# Reshaping a nanobody against TsaB

We began with a nanobody that the modelling could not place reliably on its target, the tRNA threonylcarbamoyltransferase subunit TsaB from Candidatus Falkowbacteria. Every structure and binding effect here was computed, so each is a plausible guess rather than a measurement.

The starting nanobody: EVQLVESGGGLVQAGESLRLSCAASGSVPPFLAMGWYRQPPGKQREGVAAITYFGNTKYAESVKGRFAISKANAKNTVYLQMNSLRPEDTAVYYCKVLQPGGSYWGQGTQVTVSS

The target: MNNIILYINTTSEEKVALALGKTGKLIAKKEFKAKYRQSERLLPAIDLLLKKAKVKLQDLAGIAVVRGPGPFTATRIGVTVANALSYALNIKIAGLRADEFNTVEAMIAMGWKKLKKEKAGKIVEPVYDREPNITIKN

Co-folded model of the target and the binder:
């Protein structure tokens, strides 16, 4: 019944963008400035977005995270949170590239399509600004 | 900088209970997850229990039903209530916290359960 997806984009050094989509359509969004404070502000912002939309964490069917390209530290923060939530809730996760969309609606539609093909238990790896490390980090 | 201090370990007899605490000090960001690991004598460290920022819990099968993890967000503290202790629970218990930017370990507290 409820096909609610959490979208996380921390690939900007200046801003964090969060959204909730239902069956590929936007239902809530939040964007805020968090330069140097992404690790402190990301989880409370997710909690607030869920509360304002009257969505329980347990109602999530999946998570879509923008894996890059973008600043290394900011991107890793979003990816780390998304992977950990996907694992703890045993729900699907999909990675999106920042250069694959230019509106929140496009991001939501793309993430929904990718998640329909995924299985629980996958992890998303960030895309680095330089040549990627081939070593997987925890 | 985050510093973790475990407490509550000790020597108890089988069947008794202990409560471990892990307090995080400093001005810290919210923790994505907090949990307990243990290292039995001569064995590798293993996961025991974890709780997320949102309250979801996970337990190792060997402790399910006997151990309970909880947290006090206002105190940045995670607790492990250990009931019906067995000699096999003897280990050094370590607190671990995960933040979006990294993870940290406590120094450990010894739990010894005699038969």
């Amino acid at each position: 019944m409820n096909n609610i997806i959490l979208y996380i984009n921390t690939t900007s050094e200046e801003k964090v963008a969060l959204a909730l989509g239902k069956t590929g359509k936007l239902i809530a969004k939040k964007e805020f400035k968090a330069k140097y404070r992404q690790s402190e502000r990301l989880l409370p912002a997710i909690d607030l977005l869920l509360k304002k939309a009257k969505v329980k964490l347990q109602d999530l069917a999946g998570i879509a995270v923008v894996r890059g390209p973008g600043p290394f530290t900011a991107t890793r923060i979003g990816v780390t949170v998304a992977n950990a939530l996907s694992y703890a809730l045993n729900i699907k996760i999909a990675g999106l590239r920042a250069d694959e969309f230019n509106t929140v609606e496009a991001m939501i539609a793309m993430g929904w399509k990718k998640l329909k093909k995924e299985k629980a238990g996958k992890i998303v790896e960030p895309v680095y600004d330089r040549e990627p490390n081939i070593t997987i980090k925890n | 900088e985050v510093q973790l201090v475990e407490s509550g370990g000790g020597l108890v007899q089988a069947g008794e209970s202990l409560r471990l605490s892990c307090a995080a000090s400093g001005s810290v960001p919210p923790f994505l997850a907090m949990g307990w690991y243990r290292q039995p004598p001569g064995k590798q460290r293993e996961g025991v229990a974890a709780i997320t920022y949102f309250g979801n819990t996970k337990y190792a099968e060997s402790v399910k039903g006997r151990f309970a993890i909880s947290k006090a967000n206002a105190k940045n503290t995670v607790y492990l209530q250990m009931n019906s202790l067995r000699p096999e629970d003897t280990a050094v218990y370590y607190c671990k916290v995960l933040q979006p930017g990294g993870s940290y370990w406590g120094q450990g507290t010894q739990v010894t359960v005699s038969s």

Residues are numbered sequentially along each chain, without an antibody numbering scheme. Each mutant was built on, and compared with, the best design up to that point, which we will call the working design.

## 1. Leu32Val and Gly101Asp

With Leu32Val in CDR1 and Gly101Asp in CDR3, the modelled interaction got stronger, and this mutant became the working design. Where there had been no dependable placement, Val32 now lay against the target's Leu43, Val81 and Ala84, a natural hydrophobic setting for valine. Asp101 formed a backbone hydrogen bond with the target's Arg76. The changes came together, so neither can claim the credit.

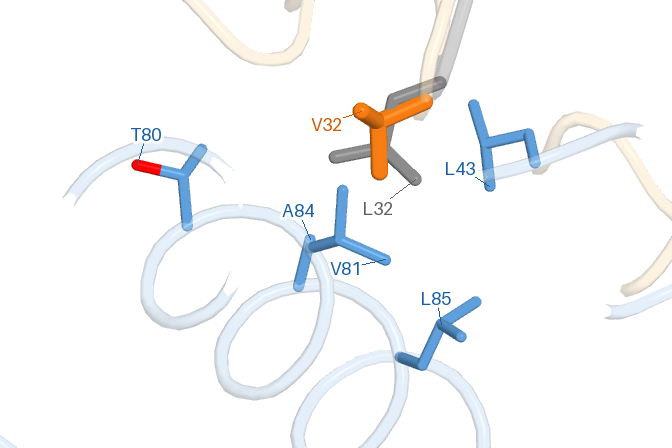
Leu32Val beside target Leu43, Val81 and Ala84, with the old side chain gray, the new one orange and target residues blue. The close-ups each come from a single predicted structure, whose polar contacts are dashed; some don't hold up in repeat predictions, and the text doesn't count them.

## 2. Gln99Phe

Gln99Phe, in CDR3, brought a predicted gain and was kept. Glutamine and phenylalanine alike only grazed the target's Thr80, so the contacts do not explain the result.

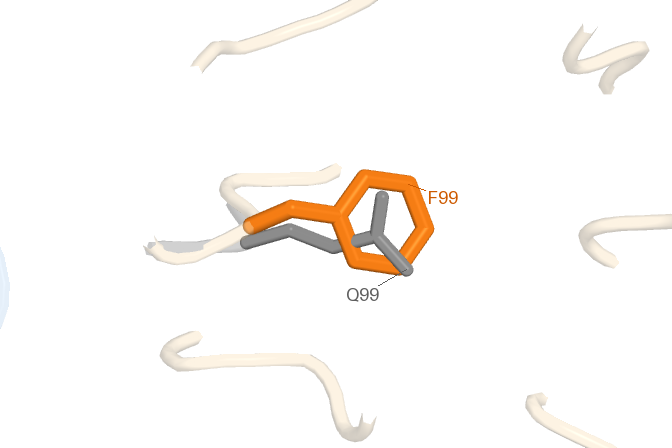
Gln99Phe, with no target residue near enough to draw.

## 3. Ala33Leu

Predicted affinity increased greatly with Ala33Leu in CDR1, and we carried it forward. Alanine had made no consistent contact, whereas leucine reached the target's Tyr87. The binder's Thr52 also settled against target Leu85. The longer nonpolar side chain probably bridged a gap to the aromatic ring.

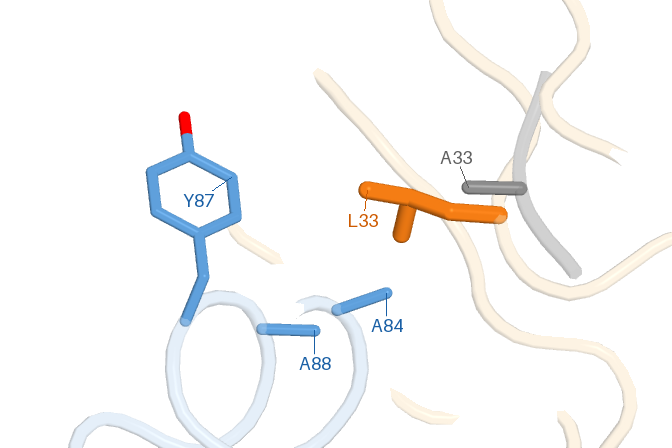
Ala33Leu with target Ala84, Tyr87 and Ala88.

## 4. Pro29Ala

The modelled interface improved with Pro29Ala in CDR1, which joined the working design. Proline had rested against the target's Glu40; alanine met Ser39. The binder's Val28 picked up Glu40, while its Pro30 traded target Pro44 for Leu43. A small residue without proline's ring may have let the loop settle more comfortably.

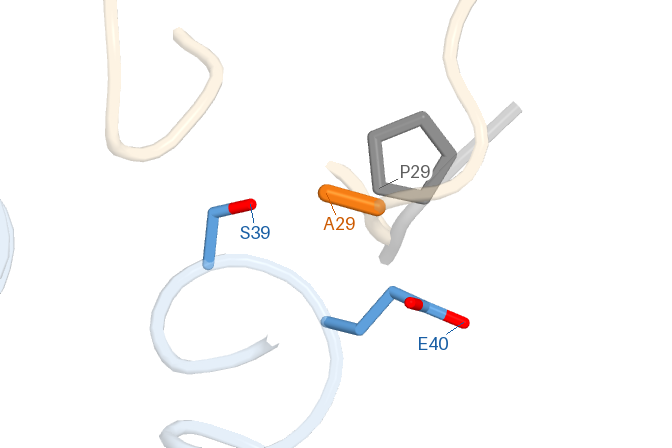
Pro29Ala with target Ser39 and Glu40.

## 5. Asn56Ile and Lys58Leu

These two CDR2 changes left predicted affinity about level and were not kept. Asn56 had hydrogen-bonded to the target's Gln58 and touched Leu89; isoleucine touched Leu57 and Leu89. Lys58 had lain along target Tyr87, hydrogen-bonding to its backbone and to Asn90; leucine touched Tyr87 and Ala88. The binder's Thr52 lost Leu85. New hydrophobic contact may have roughly offset the losses.

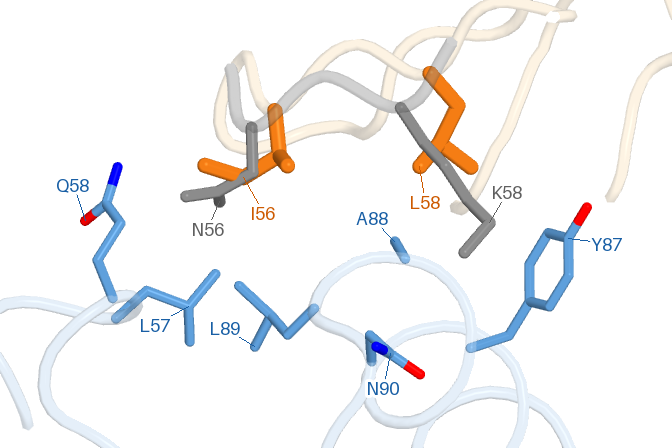
Asn56Ile and Lys58Leu with target Leu57, Gln58, Tyr87, Ala88, Leu89 and Asn90.

## 6. Ala29His

Ala29His scored below the working design, so alanine stayed. Histidine touched the target's Glu40 as well as Ser39, but the binder's Val28 lost its hold on Glu40. Alanine had now outperformed both proline and histidine, suggesting that this spot suits a small, simple side chain.

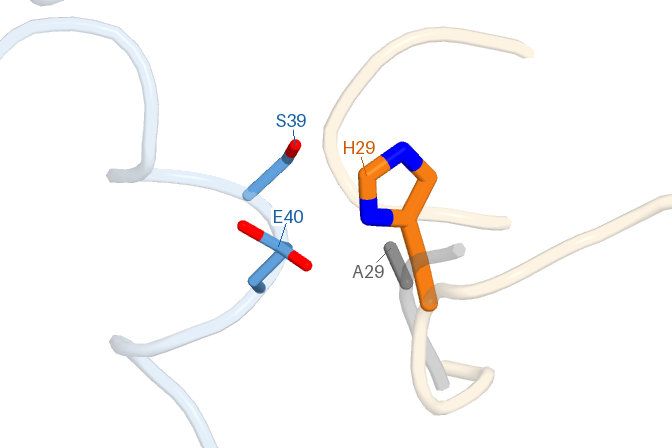
Ala29His with target Ser39 and Glu40.

## 7. Val28Phe and Leu98Phe

Combining Val28Phe in CDR1 with Leu98Phe in CDR3 weakened the modelled interaction, and both were dropped. Phe28 touched the target's Glu40, as valine had, while position 98 moved from target Thr80 to Ala84. The binder's Val32 also gained Ala84, but its Thr52 lost Leu85, Pro100 lost Ile77, and Lys58 lost its hydrogen bond to Asn90. Added bulk may have shifted the binder, though we cannot say which ring was responsible.

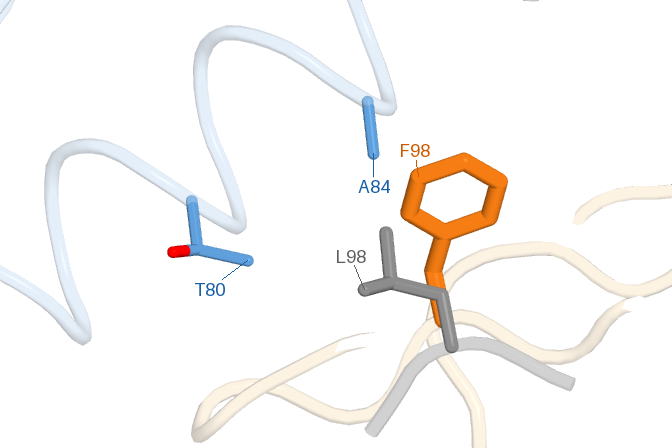
Leu98Phe with target Thr80 and Ala84.

## 8. Pro30Asn

Pro30Asn in CDR1 made little predicted difference, and proline remained. Contacts with the target's Glu40 and Leu43 gave way to a hydrogen bond with Ser39. The binder's Val32 gained Ala84, while Val28 and Ala29 lost Glu40 and Ser39 respectively. The gains apparently just balanced the lost packing.

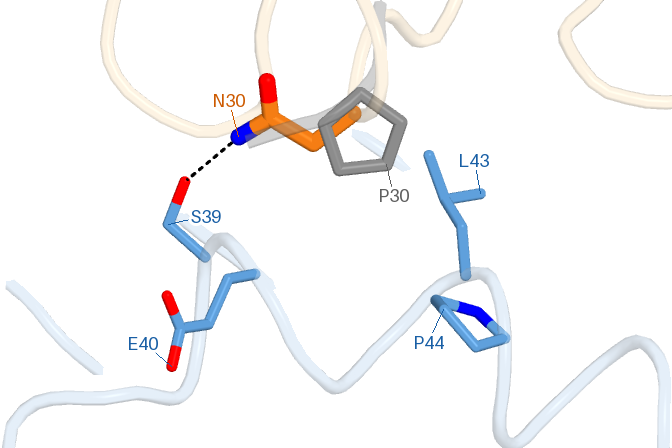
Pro30Asn with target Ser39, Glu40, Leu43 and Pro44.

## 9. Gly102Ala

Gly102Ala, in CDR3, scored above the working design and replaced it. Glycine had brushed the target's Arg76, and alanine had no regular partner, but the binder's neighbouring Asp101 gained contact with target Ser39. The benefit may have been indirect, since replacing glycine restricts a loop's backbone.

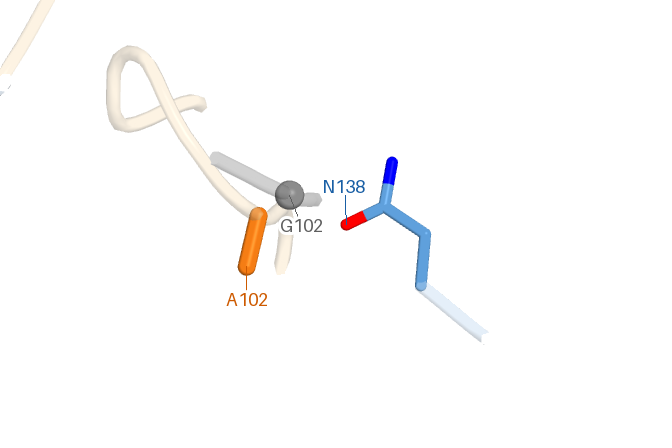
Gly102Ala with target Asn138.

## 10. Phe54Trp

The modelled interface deteriorated sharply with Phe54Trp in CDR2, so we retained phenylalanine. It had nestled among the target's Leu43, Ile46, Asp47, Leu57 and Leu85, and tryptophan kept all but Asp47. Elsewhere, the binder's Val32 lost Val81, Thr52 lost Leu85, and Asn56 lost its hydrogen bond to Gln58. The larger ring was probably too big for this mostly hydrophobic pocket and displaced its neighbours.

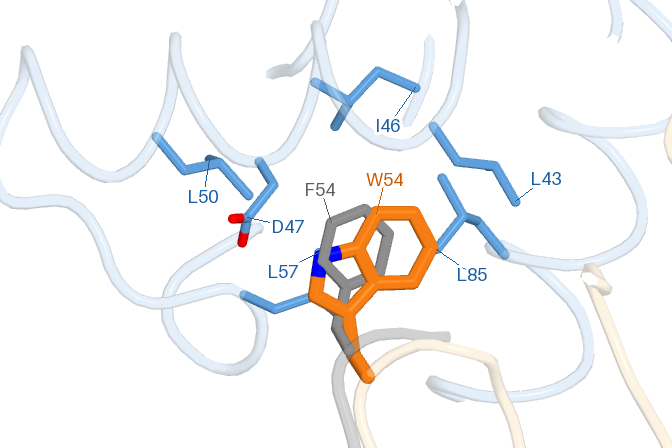
Phe54Trp with target Leu43, Ile46, Asp47, Leu57 and Leu85.

## 11. Pro100Gly

Pro100Gly in CDR3 gave a predicted loss and was set aside. Proline had fitted against the target's Ser39, Ile77 and Val81; glycine only skimmed Ser39, Ile77 and Thr80. The binder's Val32 and Leu33 gained contacts around target Ala84, but Val28 lost Glu40, and Ala29 and Asp101 lost Ser39. Proline's ring likely supplied both packing and loop shape.

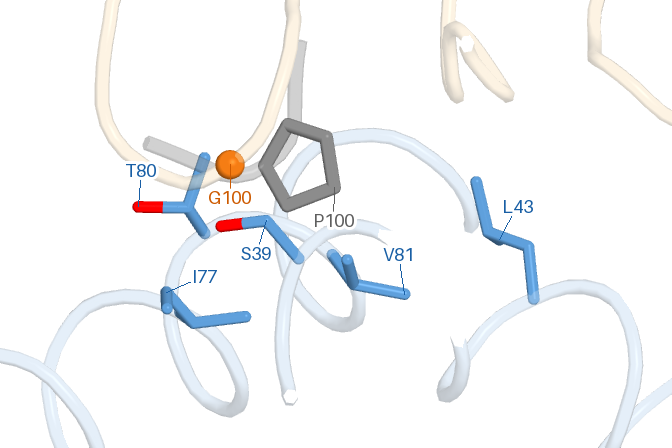
Pro100Gly with target Ser39, Ile77, Thr80 and Val81.

## 12. Leu98Tyr and Phe99His

Predicted affinity decreased steeply with this CDR3 pair, and neither change was kept. Tyrosine gave up leucine's contact with the target's Thr80 and found no stable replacement. Histidine, like phenylalanine, hardly reached Thr80. The binder's Val32 gained target Ala84 and Leu85. Position 98 was the likelier culprit, but this mutant alone could not establish that.

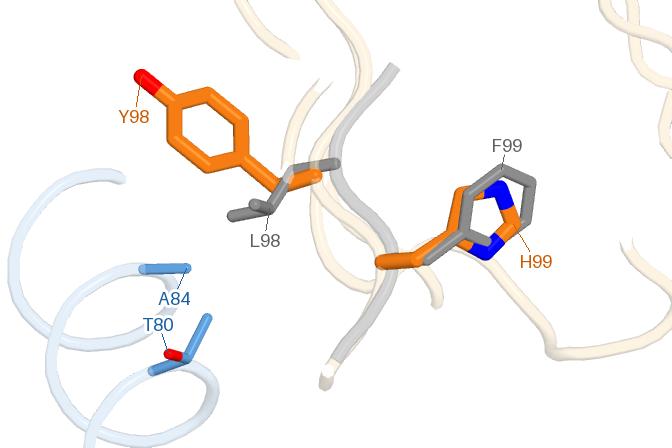
Leu98Tyr and Phe99His with target Thr80 and Ala84.

## 13. Thr57Phe

The modelled interaction got weaker with Thr57Phe in CDR2, and threonine stayed. Either residue made only glancing contact with the target's Ala88, which leaves the loss unexplained.

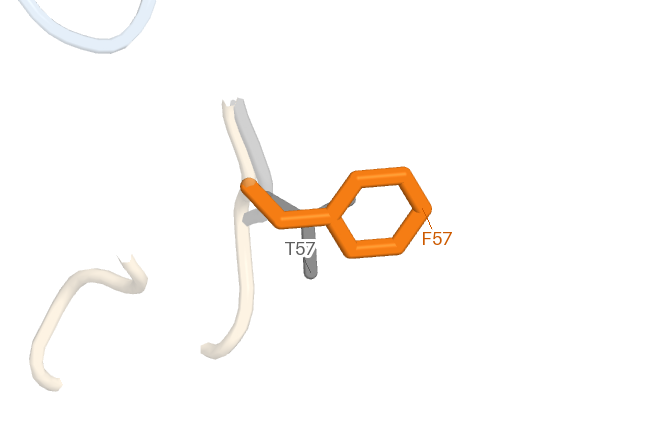
Thr57Phe, with no target residue near enough to draw.

## 14. Pro100Ile

Pro100Ile scored far below the working design and was discarded. Isoleucine kept proline's target partners, Ser39, Ile77 and Val81, and the binder's Asn56 gained Leu57. In CDR1, however, Val28 lost Glu40, Ala29 lost Ser39 and Val32 lost Leu43. Glycine had also loosened that loop, so proline's particular shape probably helped both loops sit on the target together.

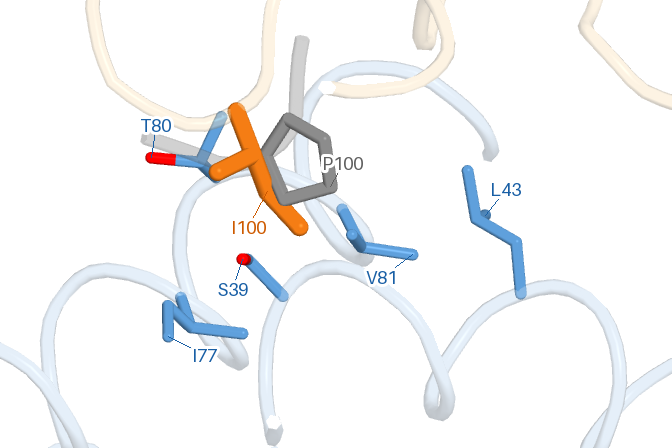
Pro100Ile with target Ser39, Leu43, Ile77 and Val81.

## 15. Leu98Tyr

On its own, Leu98Tyr produced a large predicted loss, so leucine remained. The contact with target Thr80 vanished again, although the binder's Val32 gained Ala84 and Leu85 and its Leu33 gained Ala84. Tyrosine was thus enough for a steep drop without Phe99His. Phenylalanine had also left Thr80, suggesting that aromatic rings fit poorly here.

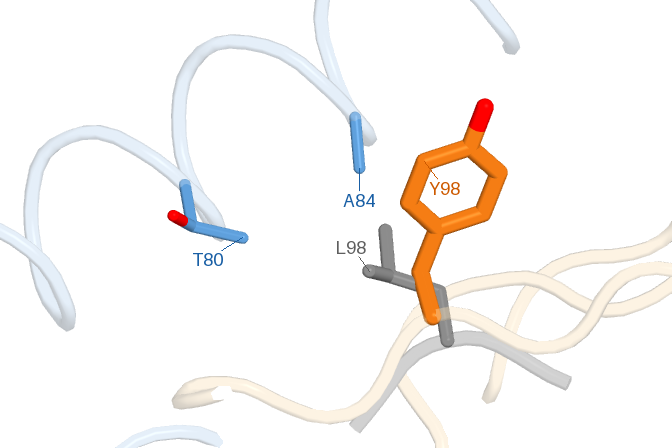
Leu98Tyr with target Thr80 and Ala84.

## 16. Ala102Ser

The modelled interface was essentially unchanged by Ala102Ser, and we kept alanine. Neither residue held a lasting target contact, consistent with a position where a small side chain acts on the loop itself.

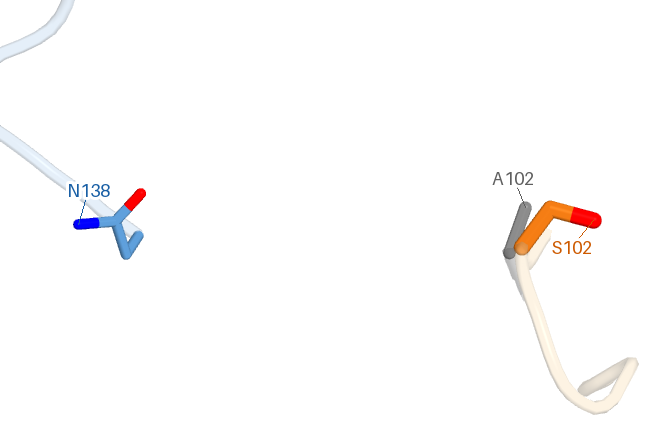
Ala102Ser with target Asn138.

## What this target wants from a binder

The best design was mutant 9, carrying Pro29Ala, Leu32Val, Ala33Leu, Gln99Phe, Gly101Asp and Gly102Ala. It scored far above the start and had a confidently predicted interface.

Its sequence: EVQLVESGGGLVQAGESLRLSCAASGSVAPFVLMGWYRQPPGKQREGVAAITYFGNTKYAESVKGRFAISKANAKNTVYLQMNSLRPEDTAVYYCKVLFPDASYWGQGTQVTVSS

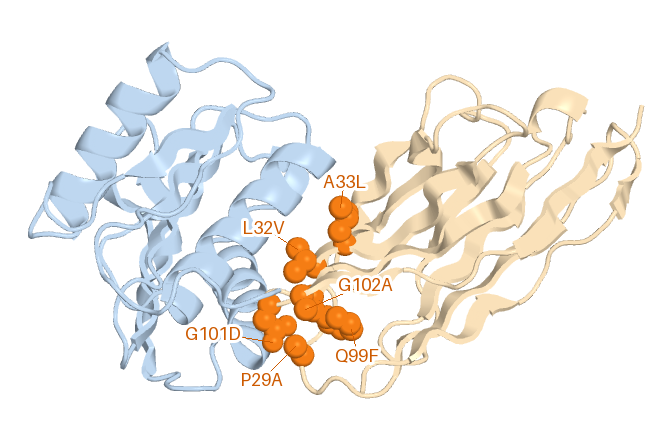
The final complex, with the target pale blue, the binder pale orange and side chains that differ from the start as orange spheres.

The predictions favor closely fitted nonpolar side chains on this largely helical surface. At the core, the binder's Phe54 fills the pocket around target Leu43, Ile46, Leu57 and Leu85, flanked by its own Thr52 and Tyr53. Binder Leu33 reaches Tyr87, Val32 meets Leu43 and Val81, Leu98 covers Thr80, and Pro100 sits against Ser39, Ile77 and Val81.

Around that core, the predictions favor small side chains at binder positions 29 and 102 and, for unclear reasons, phenylalanine at 99. Asp101 makes a backbone hydrogen bond with target Arg76, though its contribution was never isolated. Asparagine was tolerated at binder position 30, as was a hydrophobic pair at 56 and 58.

They disfavor tryptophan at binder position 54, histidine at 29, phenylalanine at 57, tyrosine and possibly other aromatics at 98, and glycine or isoleucine at 100. A larger side chain is expected to help where it has a gap to fill, and to hurt where it unsettles neighbours that already fit.